User: The target is zinc finger SWIM domain-containing protein 7 homolog isoform X1, from Oppia nitens.

Target sequence: MTSNCVQQLLEVLIEKIVKNDNKIADEVMENLVALFDTEMIEALELLDSDNVSKIVSNNNCRHIYQVESGEKSKTRPGRYFCLIDANYCSCDHFRKSLSDDSVLFCKHLIACKLSIAINSFKTITKTNEEMNDLWTKHILI

Starting nanobody, numbered sequentially along the chain: QVQLQESGGGLVQAGGSLRLSCAASGNEFDRRSLGWYRQAPGKEREFVAAISWKGWALYADSVKGRFTISRDNAKNTVYLQMNSLKPEDTAVYYCASLRGDYWGQGTQVTVSS

Predicted starting complex, target first:
């Protein structure tokens, strides 16, 4: 299945969530798991742990999403930054998919998109300078 | 350290019901998706059902409508209600984390005709 087809299917599923009072019906969850397999299972754990934050500038002109790995059974947690409009994540898994000429929806990007669809994320306000630092450090590398 | 302990297995006639329990313990166990896998003699282990911490459930096609997974987060316990049991449901049932990094010892379910 091509990357454009995967994105179109995800958008249909998200629209169903929004139209279902921002709740994921069982049928939609089954389709998400069928589409993303293990990445969806890991995204569910990020959602369960409330690890998605929307970071907004104090003038409300810019935003970026932060996803923390949050797991306690493994090594140190990571922080990853997602650009929803660009369909981008700063994680190594996503970056490797770009070099393989494939479109990968990593667990972080899936969790961000679903967090928005179910309207369940924390909001953190930062200054424009702090936003510029995040962008330079995590996106433009 | 996380441990998973199954209970509730046994012998039952076809058409009957059983309820399996999986108690999770350990100071690092928090907000994990848990589920059930089963393995019949001479067959590969197969997925049965899973539930996320927030209650999103998944089922194998072979058990939809007959089995119901639930959890009690205060007790850190997951339940599998198995109704309308068939001889084909005979297997060892394993509780596991959905990522597969933790497994219980298994509990035998035997469905006689």
């Amino acid at each position: 299945m091509t990357s454009n087809c995967v994105q179109q299917l995800l958008e249909v599923l998200i629209e169903k969530i929004v139209k279902n009072d921002n709740k994921i019906a069982d049928e939609v969850m089954e389709n998400l798991v069928a589409l993303f397999d293990t990445e969806m299972i890991e995204a569910l754990e990020l959602l369960d742990s409330d690890n998605v934050s929307k970071i907004v500038s104090n003038n409300n002109c810019r935003h970026i999403y932060q996803v923390e790995s949050g797991e306690k059974s493994k090594t140190r947690p990571g922080r990853y930054f997602c650009l929803i409009d660009a369909n981008y994540c700063s994680c190594d898994h996503f970056r490797k998919s770009l070099s393989d000429d494939s479109v990968l929806f990593c667990k972080h990007l899936i969790a961000c998109k679903l967090s928005i669809a179910i309207n369940s994320f924390k909001t953190i306000t930062k200054t424009n300078e702090e936003m510029n630092d995040l962008w330079t450090k995590h996106i433009l590398i | 350290q996380v441990q998973l302990q199954e209970s509730g297995g046994g012998l039952v006639q076809a058409g009957g019901s059983l309820r399996l329990s999986c108690a999770a313990s350990g100071n690092e166990f928090d907000r994990r998706s848990l589920g059930w896998y089963r393995q019949a003699p001479g067959k590969e282990r197969e997925f049965v059902a899973a539930i996320s911490w927030k209650g999103w459930a998944l089922y194998a096609d072979s058990v939809k409508g007959r089995f119901t997974i639930s959890r009690d987060n205060a007790k850190n316990t997951v339940y599998l209600q198995m109704n309308s049991l068939k001889p084909e449901d005979t297997a060892v049932y394993y509780c596991a984390s959905l990522r597969g990094d933790y497994w219980g010892q298994g509990t035998q379910v035997t469905v006689s005709s």

Model: All structures and outcomes here are model predictions, untested by experiment.

User: The binder's Lys54, in CDR2, hydrogen-bonds to the target's Leu47 and Asp48, rests against Asp48 and forms a salt bridge with Asp50. What happens to binding with K54R?

Model: It is predicted to improve, so this candidate becomes the incumbent, the design to beat. Arg54 loses the backbone hydrogen bond to target Asp48 but adds a salt bridge there and a hydrogen bond to Ser120. Its broad guanidinium group probably engages more of this acidic patch.

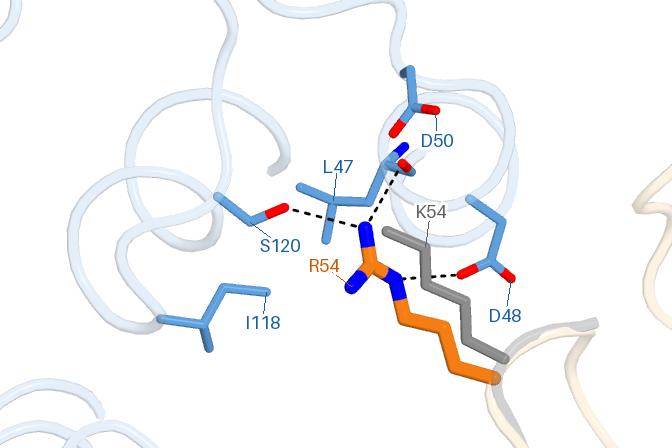
K54R, with the old side chain in gray, the new one in orange, and target Leu47, Asp48, Asp50 and Ser120 in blue. Dashes in these pictures mark polar contacts in a single prediction; some don't hold up in repeat predictions, and the text doesn't count them.

User: In CDR1, Arg32 forms a salt bridge with the target's Glu45. Rate R32V as positive, negative or null for affinity.

Model: Negative, by prediction. Valine hardly reaches target Glu45 and has no charge to offer it, which likely explains the loss.

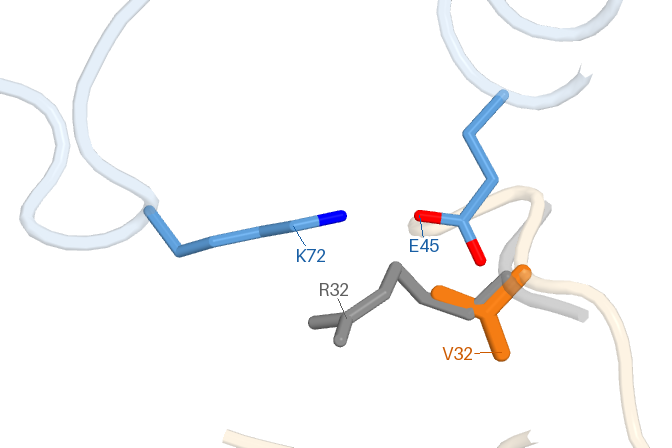
R32V, shown with target Glu45 and Lys72.

User: Arg99 in CDR3 lies against the target's Glu42 and Glu45, with a salt bridge to the latter. Is R99K bad news for binding?

Model: Yes, the predicted binding is weaker. Lysine stays against target Glu42 but lets go of Glu45. Positive charge alone seems insufficient here without arginine's reach and shape.

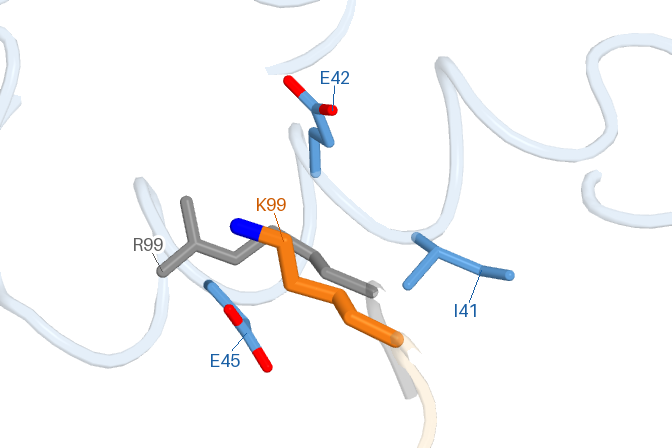
R99K beside target Ile41, Glu42 and Glu45.

User: Leu58 in CDR2 touches Val33 on a target helix. How should L58F rank against the incumbent in binding?

Model: Below it, as modelled. The ring reaches target Ile41 and Leu44 as well as Val33, and binder Glu28 pairs with target Lys72. However, binder Arg54 loses its bonds to target Leu47 and Asp50, so fitting the larger ring may cost more than it gains in this setting.

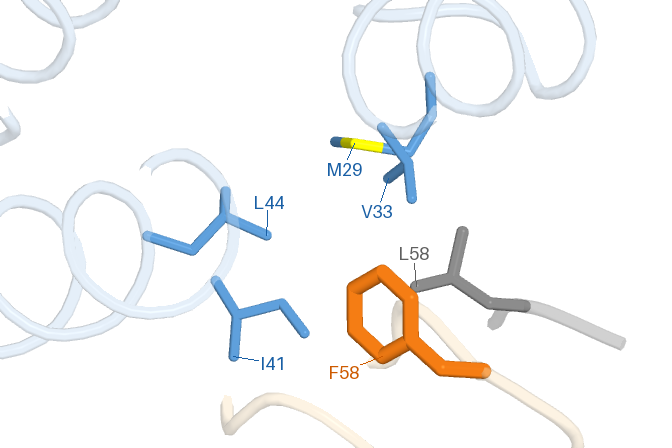
L58F among target Met29, Val33, Ile41 and Leu44.

User: Ser52 in CDR2 only grazes the target's Asp48. Classify binding after S52R as increased, decreased or unchanged.

Model: Greatly decreased, in the prediction. The candidate has no reliable placement on the target, so contacts cannot explain the result. Arginine may simply be too large for this spot, despite the nearby acid.

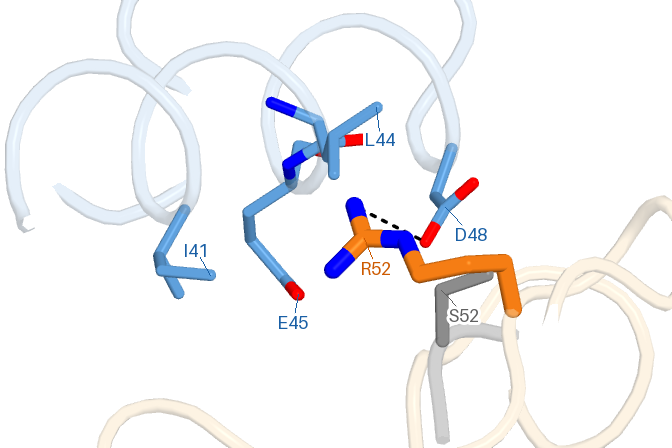
S52R with target Ile41, Leu44, Glu45 and Asp48.

User: The binder's Arg54 forms salt bridges with target Asp48 and Asp50 and hydrogen bonds with Leu47 and Ser120. Say whether R54W raises binding.

Model: It doesn't; predicted binding falls steeply, and the complex becomes uncertain. A bulky, neutral indole presumably cannot stand in for a flexible positive side chain among these carboxylates.

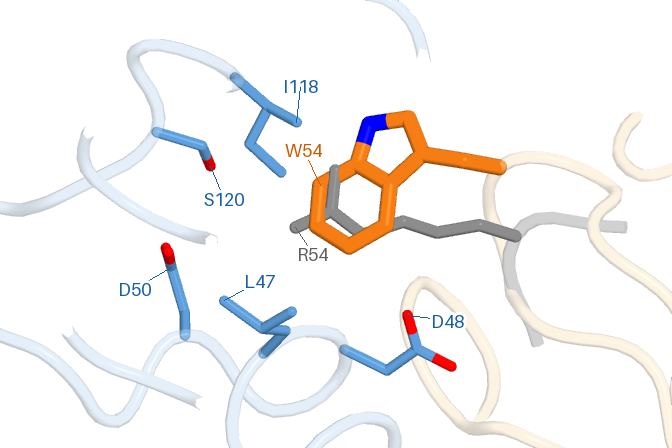
R54W near target Leu47, Asp48, Asp50 and Ser120.

User: Arg31 in CDR1 touches target Asp48, hydrogen-bonds to its backbone and pairs with Asp50. In CDR3, Leu98 rests on target Ile41, while Arg99 engages target Glu42 and Glu45. What happens with R31H+L98I+R99G?

Model: Binding is expected to weaken, and the binder shifts position. Its His31 meets target Asp48 and Ser49, its Ile98 meets target Glu42, and its Gly99 has no lasting partner. Removing arginines from an acidic interface is a plausible cause, but the blame cannot be assigned to one replacement.

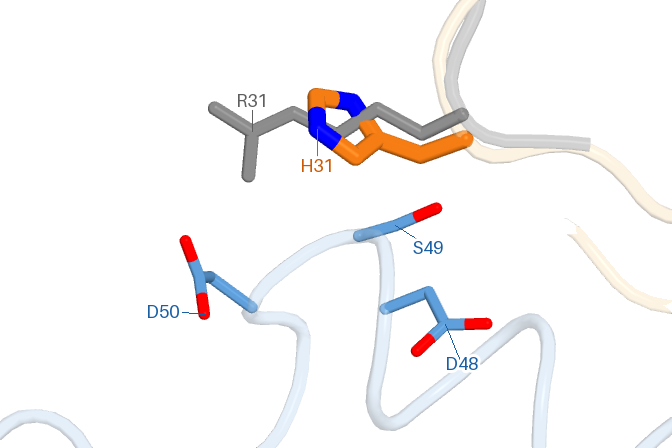
R31H alongside target Asp48, Ser49 and Asp50.

User: The incumbent still has Leu98 against the target's Ile41. Rate L98N as positive, negative or null for affinity.

Model: Strongly negative, as computed. Asn98 gives up target Ile41 and hydrogen-bonds to Glu45, while the binder's Arg32 and Ser33 lose their bonds to that glutamate. The polar amide seems both to sacrifice a hydrophobic contact and to disturb the surrounding network.

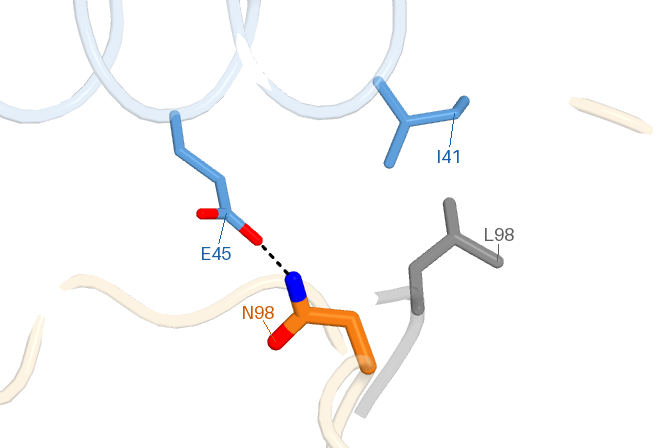
L98N with target Ile41 and Glu45.

User: Back to the binder's Arg32 and its salt bridge with target Glu45. Is R32P bad news for binding?

Model: Yes, according to the prediction. Proline, like valine, makes only glancing contact with target Glu45. Their shared decline points to the missing charge pair more than to anything peculiar to proline.

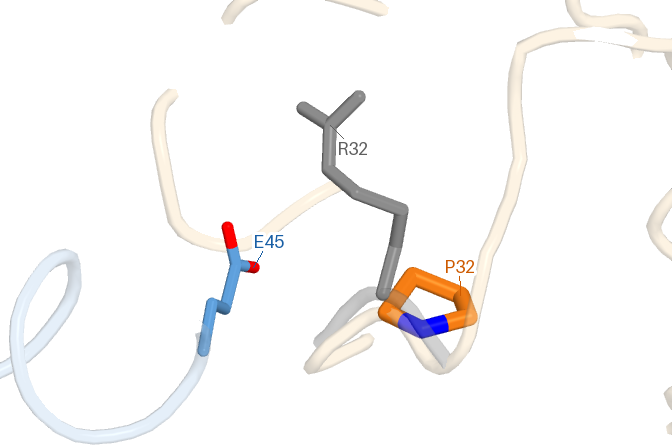
R32P next to target Glu45.

User: L98I on its own swaps the binder's leucine on target Ile41 for an isomer. Where should it rank against the incumbent?

Model: Far below in predicted binding, with no trustworthy bound arrangement to inspect. Isoleucine is similarly hydrophobic but branches closer to the backbone, so shape probably matters here too.

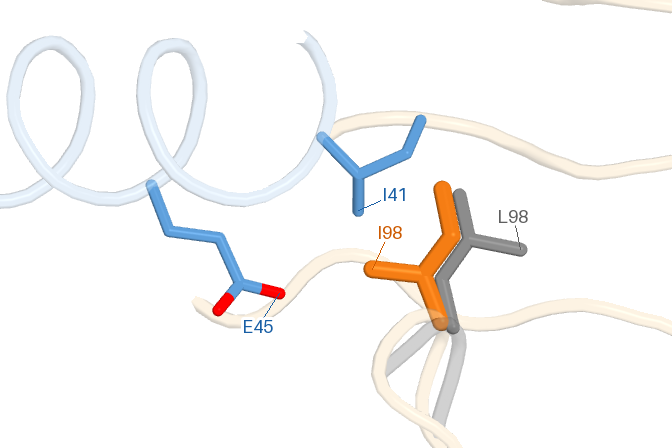
L98I laid onto the earlier design's pose, with target Ile41 and Glu45.

User: The binder's Arg31 holds the backbone of target Asp48 and the carboxylate of Asp50. Classify the effect of R31Y on binding.

Model: Sharply decreased, as modelled. Where this candidate sits is unclear, but tyrosine cannot form the salt bridge to target Asp50, which may be the problem.

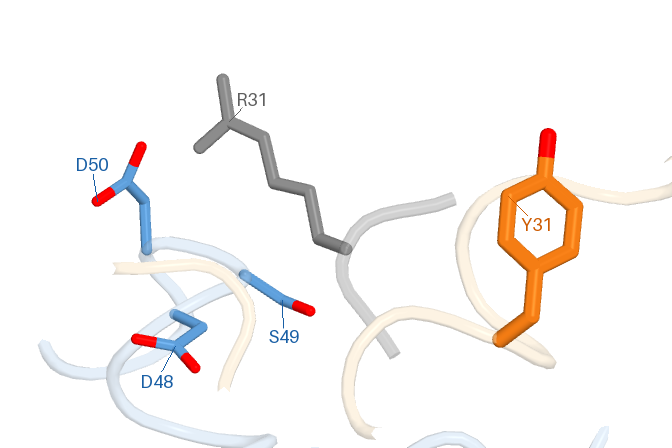
R31Y overlaid on the earlier design's pose, with target Asp48, Ser49 and Asp50.

User: The binder's Arg99 spans target Glu42 and Glu45. Say whether R99H raises binding.

Model: It doesn't; it lowers computed binding considerably. His99 touches target Glu42 and Glu71, and the whole binder moves, breaking CDR2 bonds to target Leu47, Asp48 and Asp50. Shorter and mostly neutral, histidine probably anchors CDR3 less well.

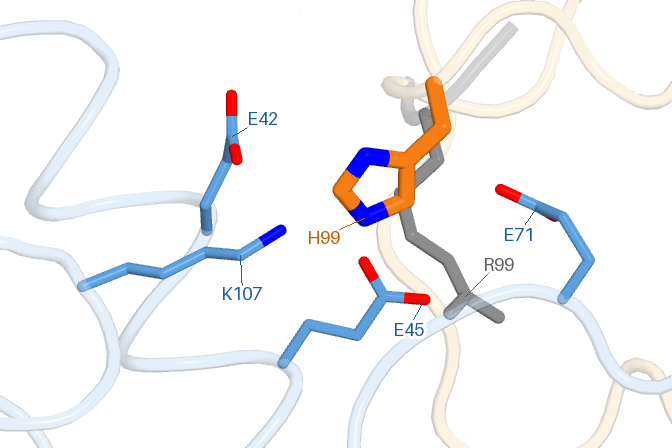
R99H with the old binder laid onto the new pose, showing target Glu42, Glu45, Glu71 and Lys107.

User: Trp56 in CDR2 nestles against the target's Ile24, Met29 and Leu44. What happens to binding if we go with W56F?

Model: It is predicted to get much weaker, and no dependable docking emerges. The smaller ring likely cannot cover this hydrophobic patch as tryptophan does.

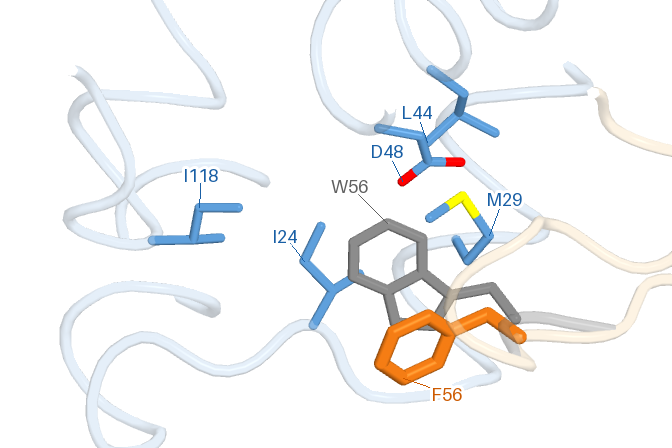
W56F superimposed on the earlier design's pose, with target Ile24, Met29, Leu44 and Ile118.

User: Ser33 in CDR1 hydrogen-bonds through its backbone to target Glu45. Rate S33P as positive, negative or null for affinity.

Model: Positive, by prediction, making K54R+S33P the incumbent. Proline loses that hydrogen bond but fits against Leu44, Glu45 and Asp48 on the target helix, and binder Trp56 regains contact with target Leu47 and Ile118. This packing, perhaps with a stiffer loop, seems to outweigh the lost salt bridges from binder Arg54 to target Asp48 and binder Arg99 to target Glu45.

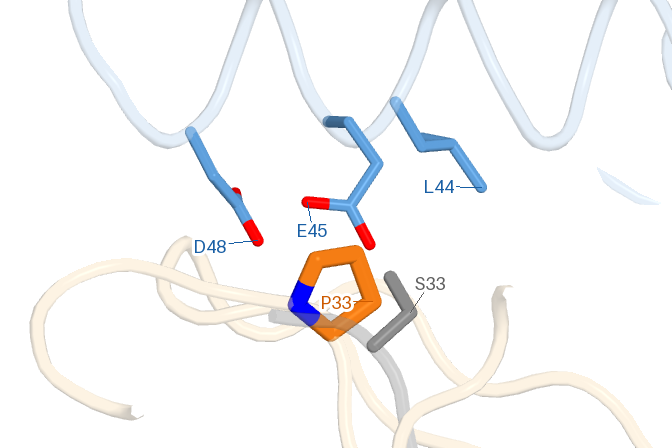
S33P facing target Leu44, Glu45 and Asp48.

User: With the binder's Pro33 now on target Leu44, Glu45 and Asp48, is P33L bad news for binding?

Model: Yes, the expected loss is large. Leucine touches target Ile41, Leu44 and Glu45, and restores the backbone hydrogen bond and the salt bridges just lost, so the contacts do not readily explain it. Proline's compactness or rigidity may be what counts.

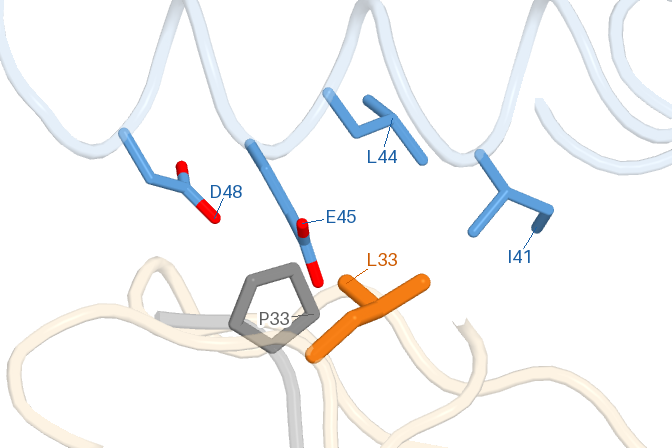
P33L beside target Ile41, Leu44, Glu45 and Asp48.

User: Asp30 in CDR1 has no stable target contact. Binder Arg54 engages target Leu47, Asp48, Asp50 and Ser120, and binder Leu58 touches target Val33. How should D30L+R54K+L58F rank against the incumbent?

Model: Above it in predicted binding, so all three replacements are carried forward. Leu30 also lacks a steady partner, Lys54 keeps target Leu47, Asp48 and Asp50 but not Ser120, and Phe58 spreads over target Met29, Val33 and Leu44. Broader hydrophobic packing may help, but no replacement can take the credit alone. Earlier, L58F hurt and arginine beat lysine at position 54, so the surrounding sequence may matter.

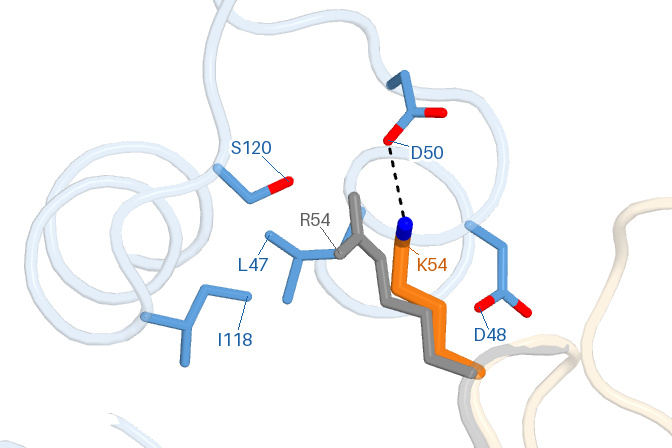
R54K with target Leu47, Asp48, Asp50 and Ser120.

User: Trp53 in CDR2 leans on target Asp48 and bonds to it through the backbone. Binder Leu98 touches target Ile41, and binder Arg99 now pairs with target Glu42, lying against Glu45 and near the like-charged Lys107. Classify the effect of W53V+L98I+R99N on binding.

Model: Heavily decreased, as computed, with no credible bound position. L98I was already very damaging alone and may contribute, but its share cannot be separated from the loss of the aromatic ring and the charge.

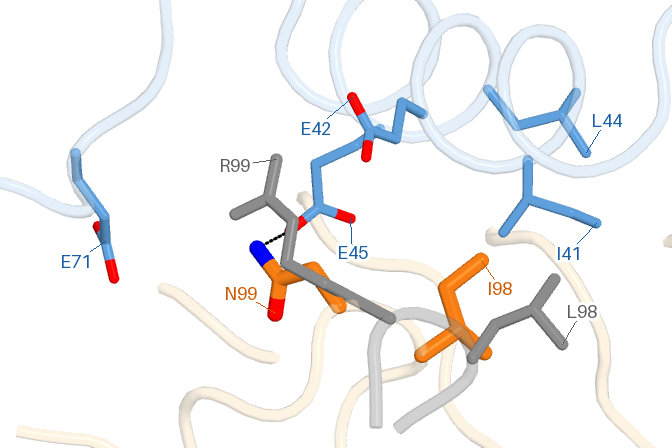
R99N and L98I, with target Ile41, Glu42, Leu44, Glu45 and Glu71.

User: Which design is best overall?

Model: The incumbent, whose predicted binding is far better than the starting design's and whose interface is confidently modelled. It carries D30L+S33P+L58F, with position 54 back to lysine.

Final sequence: QVQLQESGGGLVQAGGSLRLSCAASGNEFLRRPLGWYRQAPGKEREFVAAISWKGWAFYADSVKGRFTISRDNAKNTVYLQMNSLKPEDTAVYYCASLRGDYWGQGTQVTVSS

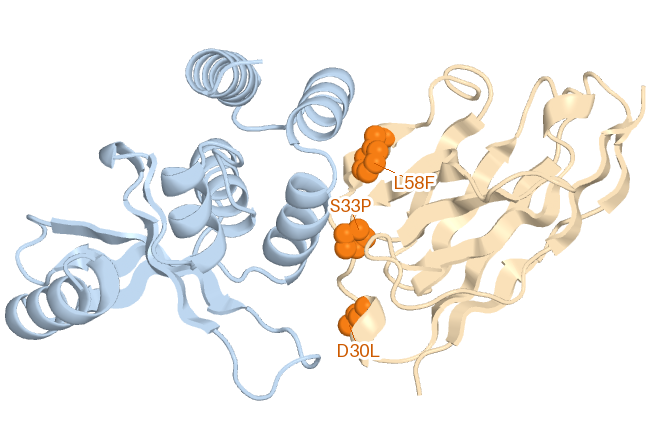
The whole final complex, with the target in pale blue, the binder in pale orange and the side chains changed by D30L+S33P+L58F as orange spheres.

User: What does this target want from a binder?

Model: The predictions favor positive side chains facing its acidic helix and the adjoining loop. That means binder Arg31 and a lysine or arginine at 54 for target Asp48 and Asp50, binder Arg32 for target Glu45, and binder Arg99 for target Glu42 and Glu45. Framework Lys64 pairs with target Glu30 and binder Trp53 holds target Asp48, though no candidate isolates either.

They also favor well-fitted nonpolar residues in the binder: a compact proline at 33 against the helix, tryptophan at 56 on the patch around target Met29 and Leu44, and leucine at 98 on target Ile41. Phenylalanine at 58 is favored only alongside the other final residues.

They argue against removing those positive charges, putting arginine at binder position 52 or leucine at 33, and making 98 polar. Even conservative replacements such as R99K, L98I and W56F lower predicted binding, so this surface appears to need the matching shape as well as the matching chemistry.